Editing a minibinder against a putative pre-16S rRNA nuclease

The starting design is a helical minibinder of 71 residues, modelled against the putative pre-16S rRNA nuclease of Staphylococcus saprophyticus subsp. saprophyticus.

Target: MLKHKIIGLDVGSKTVGIAISDLMGWTAQGLDTLRIDEENNELGIEALVKIIKRDNVGTVVIGLPKNMNNSIGFRGEASLQYKEQLQEALPSLEIIMWDERLSTMAAERSLLEADVSRQKRKKVIDKMAAVFILQGYLDSLQ

Starting design: DKEFLKFFFIKDVDELISAMSSFLINKLGADPDIIQSLTDTAYDLKLDSIQVFFFFYFYYRRLKKLLKSLQ

Predicted complex (target, then binder):
Amino acid sequence: MLKHKIIGLDVGSKTVGIAISDLMGWTAQGLDTLRIDEENNELGIEALVKIIKRDNVGTVVIGLPKNMNNSIGFRGEASLQYKEQLQEALPSLEIIMWDERLSTMAAERSLLEADVSRQKRKKVIDKMAAVFILQGYLDSLQ
Amino acid sequence: DKEFLKFFFIKDVDELISAMSSFLINKLGADPDIIQSLTDTAYDLKLDSIQVFFFFYFYYRRLKKLLKSLQ
């Protein structure tokens, strides 16, 4: 059993997808999606801090998008900057960057086994990104 | 695994939860109280069919690993 709940984040320019763990640390489920404005530095940090305190969250896992050559591109830099702002707001929070490709590969494999079409697989992965990020992290703890 | 993955295509949330719950309890011996807790969570968060499927699928995966470790 986890001492604290864990949140997973899928940080985009217009939304932040939020997933949360159970106290057993077995499964992730979707919690909410924050609308943000990255261009104007309106990142939803205050709203996220309220959720973190309300649900007694001790760890936040942020998806880290990487280019195919394993380098960190513009979206990866934006996600790292999101981490820095969250850490500033909550200095004692444990924040983990999670390679987003790991969760995407696992999700893709399951959907292929279910015979889900390529177009549908992309829609599901995009919709469920925060859940798959968090679930990948939870699976690594076993 | 393929048997559980077929539930992905059930679009009605009530039917989906019923089918997955029955499978977990009757075939894998899942604790009905845990399944009820998952069910309550899914309705409280108003999860759609895709979200519900993966929520139960991850529990199924974990339960299978647990059962295999008891052999």
């Amino acid at each position: 059993m986890l001492k604290h709940k864990i949140i997973g984040l899928d940080v985009g320019s217009k939304t932040v997808g939020i997933a949360i763990s159970d106290l057993m640390g077995w499964t992730a489920q979707g919690l909410d999606t924050l609308r943000i404005d990255e261009e104007n530095n309106e990142l939803g940090i205050e709203a996220l801090v309220k959720i973190i305190k309300r649900d007694n969250v001790g760890t936040v896992v942020i998806g880290l998008p990487k280019n195919m050559n394993n380098s960190i591109g513009f979206r990866g830099e934006a996600s790292l900057q999101y981490k820095e702002q969250l850490q500033e707001a909550l200095p004692s929070l444990e924040i983990i960057m999670w390679d987003e490709r790991l969760s995407t590969m696992a999700a893709e494999r399951s959907l292929l086994e279910a015979d889900v079409s390529r177009q549908k697989r992309k829609k599901v992965i995009d919709k469920m990104a925060a859940v798959f990020i968090l679930q990948g992290y939870l699976d690594s703890l076993q | 695994d393929k048997e559980f993955l077929k539930f992905f295509f059930i679009k009605d949330v009530d039917e989906l939860i019923s089918a997955m719950s029955s499978f977990l309890i009757n075939k894998l011996g899942a604790d009905p109280d845990i399944i009820q807790s998952l069910t309550d969570t899914a309705y409280d968060l108003k999860l759609d069919s895709i979200q519900v499927f993966f929520f139960f699928y991850f529990y199924y995966r974990r339960l299978k690993k647990l059962l295999k470790s008891l052999q």

The binder's first helix lies against the target around L111 to V124. Its fourth helix runs across the target's helical face, including M128 and F132, and reaches the loop carrying W26. All structures and outcomes here are computed predictions, not measured results. Each design is compared with the parent, the best design so far, and edits always name binder residues.

1. Problem: Binder R62, in the fourth helix, lies against target W26, hydrogen-bonds to Q142 and forms a salt bridge with D139. What does R62W do? Solution: It ranks lower. Tryptophan keeps only the contact with W26, and its ring probably cannot make up for the lost charge pairing and hydrogen bond.

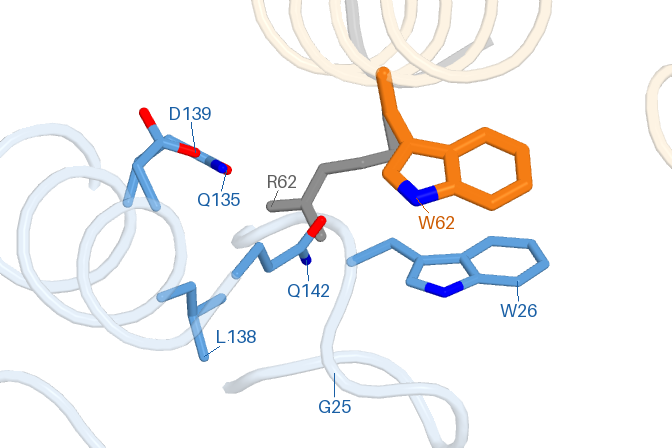
R62W near target W26, D139 and Q142, with the old side chain gray, the new one orange and target residues blue. Dashes in these pictures mark polar contacts in a single prediction; the text goes by what most predictions agree on, which may be fewer bonds.

2. Problem: Binder Y59 also rests on target W26. How does Y59I fare? Solution: The edit is predicted to be harmless but brings no gain, so the parent stays. Isoleucine touches both W26 and T27, suggesting that a branched nonpolar side chain serves as well as a ring here.

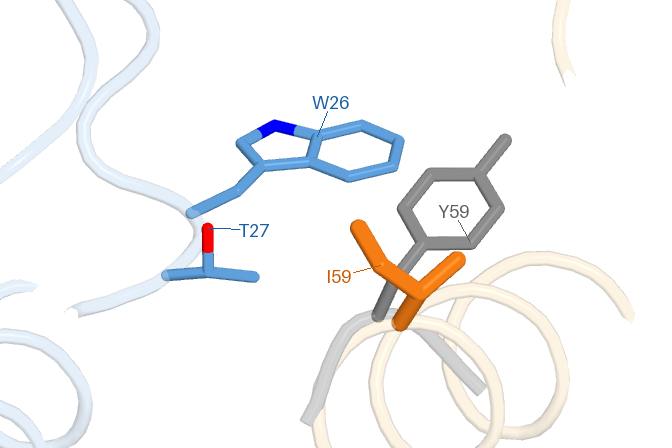
Y59I beside target W26 and T27.

3. Problem: Binder K2 grazes target E113, while Y57 sits against target S110 and hydrogen-bonds to it. What follows from K2H/Y57T? Solution: The design ranks far worse, and the calculation cannot place it reliably on the target. Threonine is probably too short to reach S110 as tyrosine does, though the two edits cannot be judged separately.

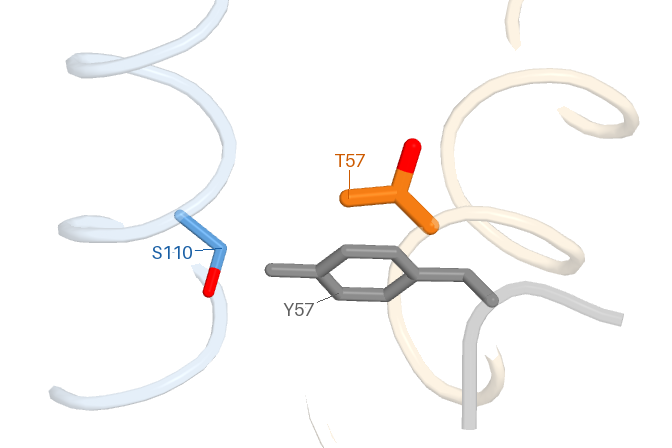
Y57T with target S110.

4. Problem: Binder L5, in the first helix, contacts target E113 and A114. What happens with L5Y? Solution: This design is predicted to bind worse. Tyrosine touches A114 and S110, while binder Y57 loses both its packing and its hydrogen bond with S110. The larger ring seems to displace its own neighbor.

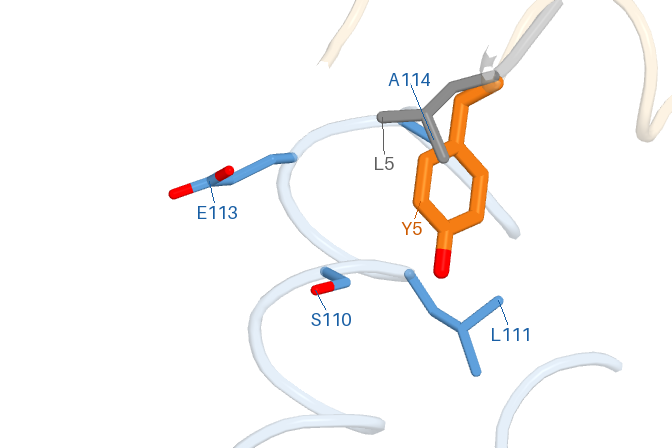
L5Y among target S110, L111, E113 and A114.

5. Problem: Binder F58 lies against target T27, F132 and Q135, and L5 against E113 and A114. What does L5V/F58M do? Solution: The calculation strongly disfavors it and finds no dependable binding arrangement. Valine is shorter than leucine, and flexible methionine lacks a flat ring to set against F132. Either change could loosen the fit.

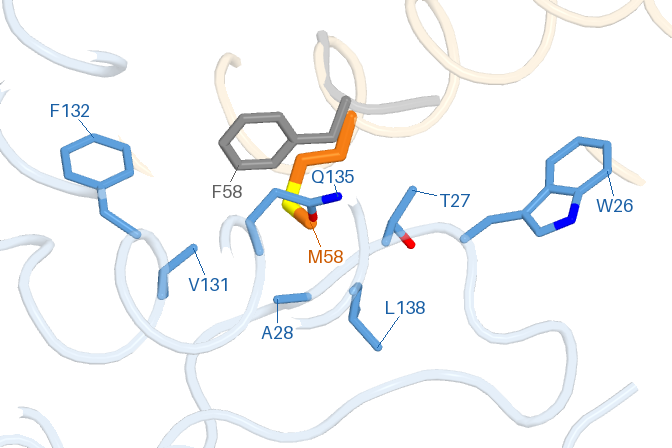
F58M laid onto the parent's pose, near target T27, F132 and Q135.

6. Problem: Binder Q51 touches target M128, whereas K11 and D44 make no lasting contact with the target. How does K11E/D44N/Q51E compare? Solution: It ranks higher and becomes the parent. E51 touches K127 as well as M128, while E11 and N44 stay off the interface. A negative charge near the target's lysine plausibly helps, but no salt bridge from E51 appears, and the gain belongs to the edits as a group.

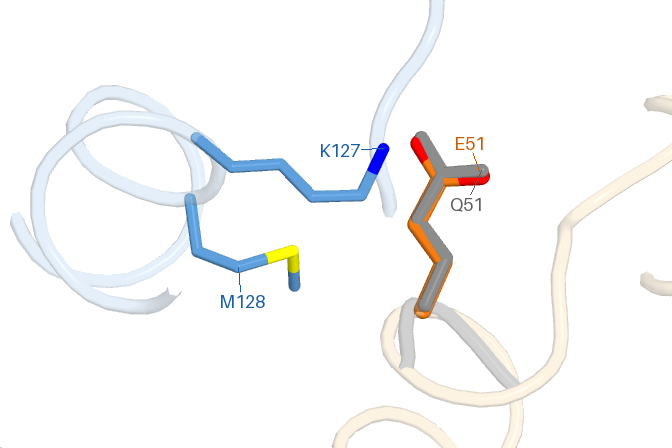
Q51E beside target K127 and M128.

7. Problem: Binder L16, in the second helix, has no regular partner on the target. Does L16A matter? Solution: The ranking hardly moves, and the edit is not kept. Alanine makes no steady contact either, and it suits a helix, which may explain the tolerance.

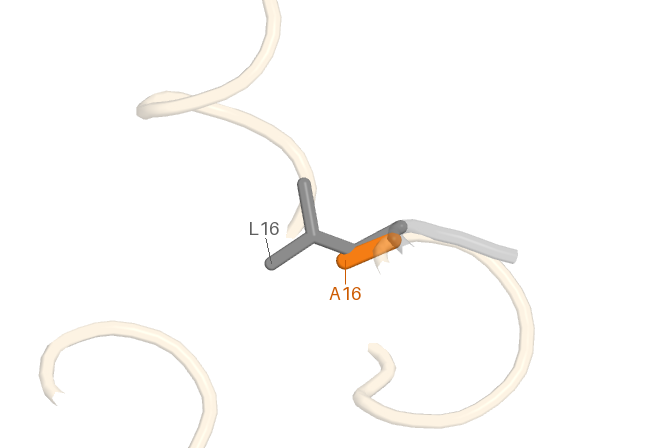
L16A, with no target residue near enough to draw.

8. Problem: Binder F9 rests on target V116, one helical turn from L5 and its partners E113 and A114. What comes of L5P/F9V? Solution: The pair is predicted to be harmful. P5 retains leucine's partners, but V9 loses hold of the target. Binder F8 also leaves V124, and Y57 loses its hydrogen bond to S110. Proline may distort the helix and valine may fall short of V116, outweighing any relief as binder D1 moves away from the like-charged E113.

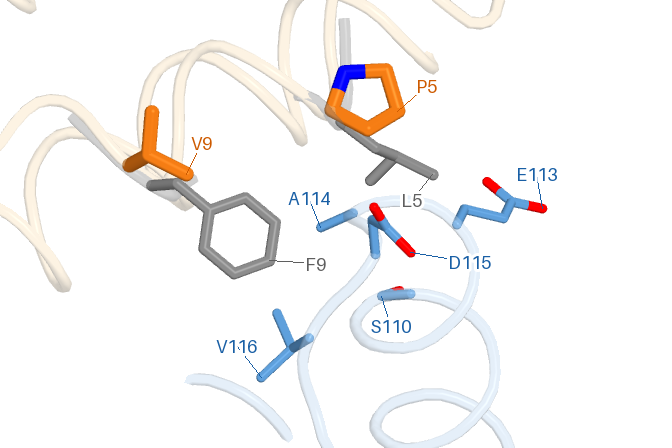
L5P/F9V near target E113, A114 and V116.

9. Problem: Binder F8 nestles among target L111, V116, K120 and V124. What is the effect of F8Q? Solution: The design ranks far lower. Glutamine only brushes A114 and V116, while binder F9 loses V116 and L45 loses Q29. A polar amide probably cannot fill this largely nonpolar site, and the damage extends beyond the edited residue.

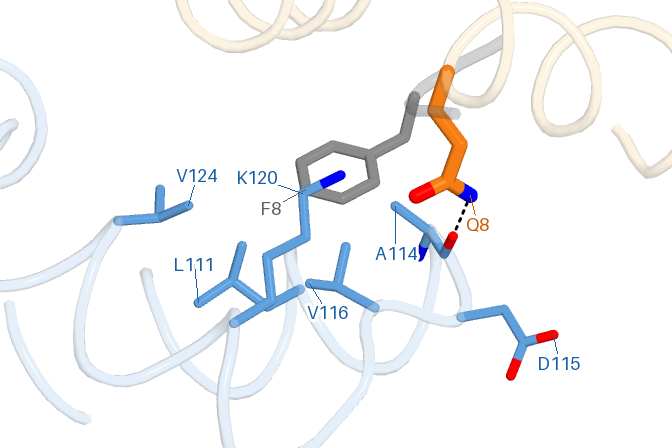
F8Q among target L111, A114, V116, K120 and V124.

10. Problem: Binder T41 lightly touches target Q29, and F55 lies over T27 and Q29. What does T41A/F55W do? Solution: It ranks level with the parent, which stays. W55 keeps the old contacts and hydrogen-bonds to T27, and binder F58 gains V131, but A41 and L45 lose Q29. These gains and losses may cancel, so an added hydrogen bond need not improve a design.

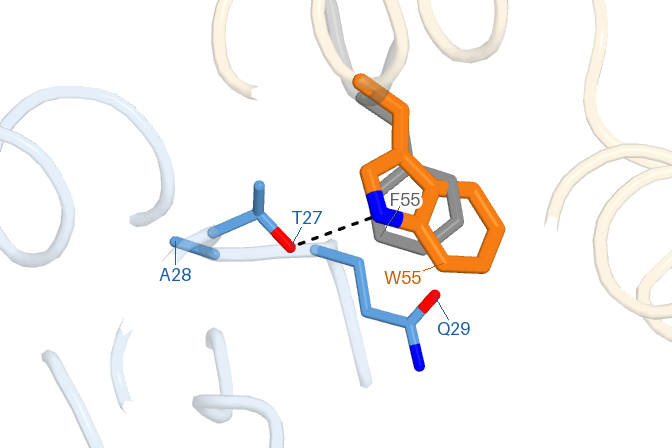
F55W beside target T27, A28 and Q29.

11. Problem: Binder L24, in the second helix, makes no sustained contact with the target. How does L24I fare? Solution: The calculation favors it, and it is carried forward. I24 also stays off the target, but binder L63 now meets W26, and D1 no longer sits near E113. Altered packing within the binder might be responsible, though the contacts give no direct explanation.

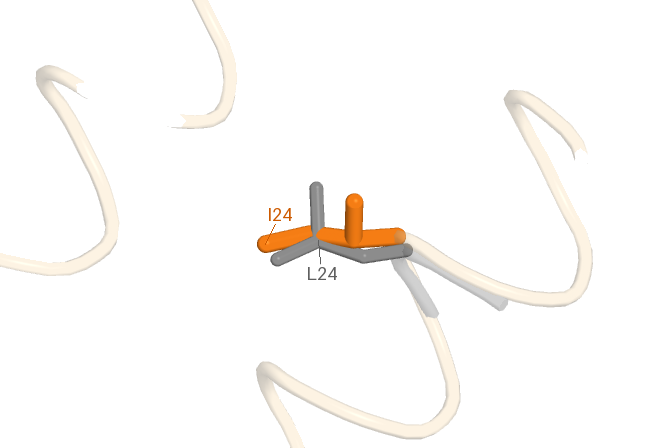
L24I, with no target residue within drawing distance.

12. Problem: Binder F55 covers target T27 and Q29, while L16 is away from the interface. What happens with L16A/F55Q? Solution: This design is predicted to bind better and becomes the parent. Q55 only skims T27 and Q29, but binder I34 now reaches target M24 and T41 settles against Q29, while K2 loses E113. A smaller, polar side chain may let the third helix approach this polar patch. The neutral result for L16A in design 7 points toward F55Q, but that was a different parent, so the credit remains uncertain.

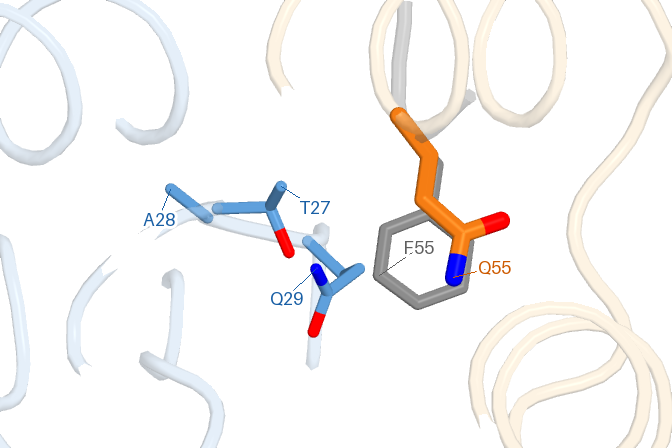
F55Q beside target T27, A28 and Q29.

13. Problem: Binder F54 sits among target L111, V124, M128 and F132. What does F54K do? Solution: It ranks far worse, with no trustworthy placement on the target. All these partners are nonpolar, so lysine would likely bury an unpaired charge while giving up the ring's packing.

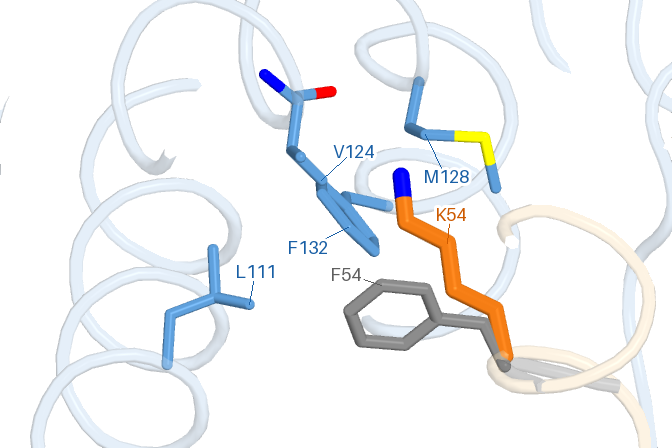
F54K laid onto the parent's pose, among target L111, V124, M128 and F132.

14. Problem: Binder F8 contacts target L111, V116, K120 and V124. Binder R62 touches W26 and Q142, pairs with D139 and now hydrogen-bonds to the backbone of L138. How does F8Y/R62K compare? Solution: The calculation disfavors it. Y8 keeps only L111 and V116, and K62 keeps W26 and the salt bridge but loses Q142 and L138. Binder F9 shifts from V116 to A114, and I34 leaves M24. Tyrosine's hydroxyl may fit poorly, and lysine lacks arginine's broad hydrogen-bonding group; either could account for the decline.

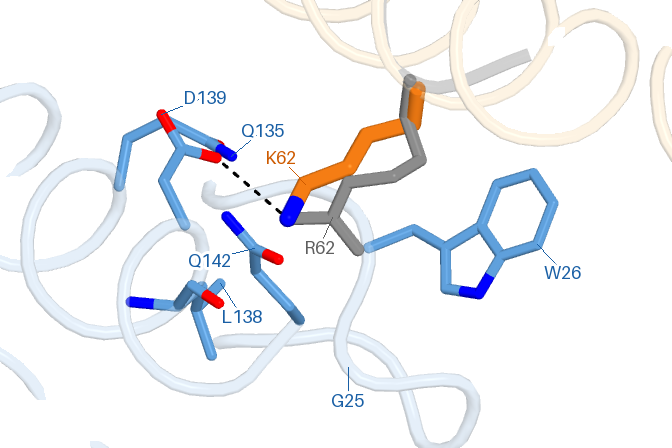
R62K near target W26, L138, D139 and Q142.

15. Problem: Along the fourth helix, binder F54 meets the target's nonpolar patch around M128, F58 lies against T27, F132 and Q135, and R62 pairs with D139. What follows from F54R/F58L/R62Y? Solution: The design ranks far lower, and its position on the target is uncertain. A charge at 54 may be enough to explain this, as design 13 suggests, but the ring at 58 and the charge at 62 disappear too.

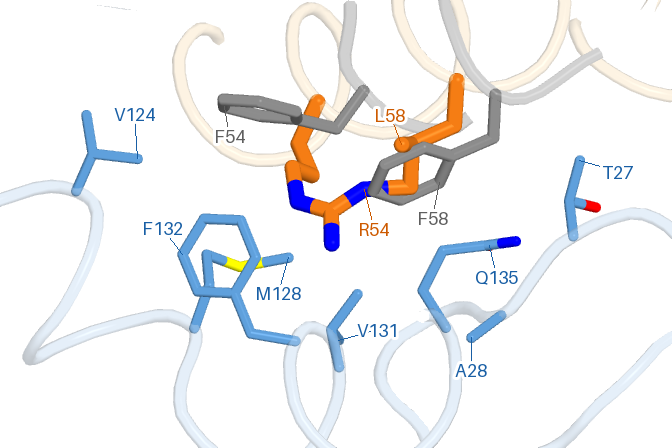
F54R/F58L near target T27, V124, M128, F132 and Q135.

16. Problem: Binder I50, near the start of the fourth helix, touches target V124 and M128. What does I50T do? Solution: The ranking is essentially unchanged, and the parent stays. Threonine keeps V124 and loses M128, perhaps at little cost because binder E51 and F54 also cover that methionine in the parent.

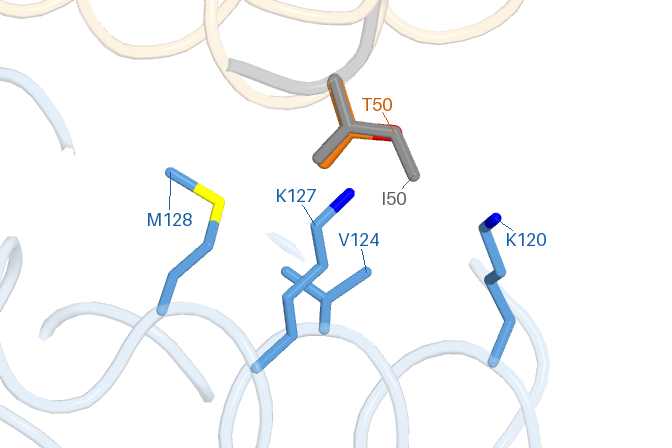
I50T near target V124, K127 and M128.

The best overall is design 12, which carries K11E/L16A/L24I/D44N/Q51E/F55Q. It ranks far above the start, and its interface is predicted with confidence.

Final design: DKEFLKFFFIEDVDEAISAMSSFIINKLGADPDIIQSLTDTAYNLKLDSIEVFFQFYFYYRRLKKLLKSLQ

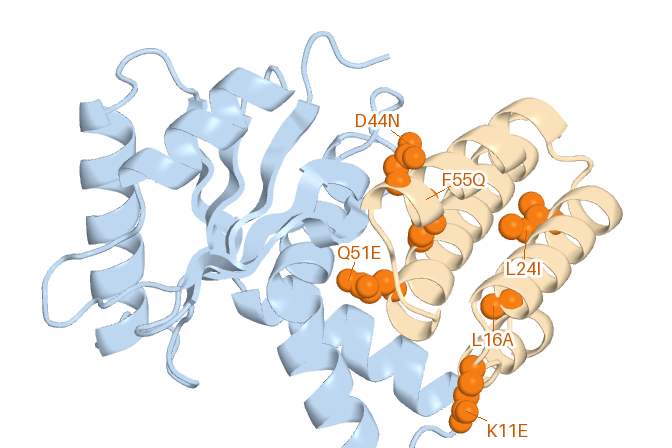
The final complex, with the target pale blue, the binder pale orange and the side chains that differ from the start as orange spheres.

The predictions favor phenylalanine at binder positions 8 and 54, filling the target's nonpolar surface formed by L111, V116, V124, M128 and F132. At 62 they favor arginine, which combines packing on target W26 with a salt bridge to D139 and a hydrogen bond to L138's backbone. Leucine at 5 fits against A114 without crowding binder Y57. Binder F9, Y57 and F58 also appear worth keeping, although each was changed only alongside other edits.

Around this core, the favored design places the acidic D48 and E51 near target K127, and glutamine at 55 beside T27 and Q29, with the caveat that E51 and Q55 arrived with other changes. Position 59 accepts isoleucine, position 50 accepts threonine, and isoleucine is preferred at 24, away from the interface. The calculations argue against a polar amide at 8, a positive charge at 54, and a bulky ring at 5 or 62.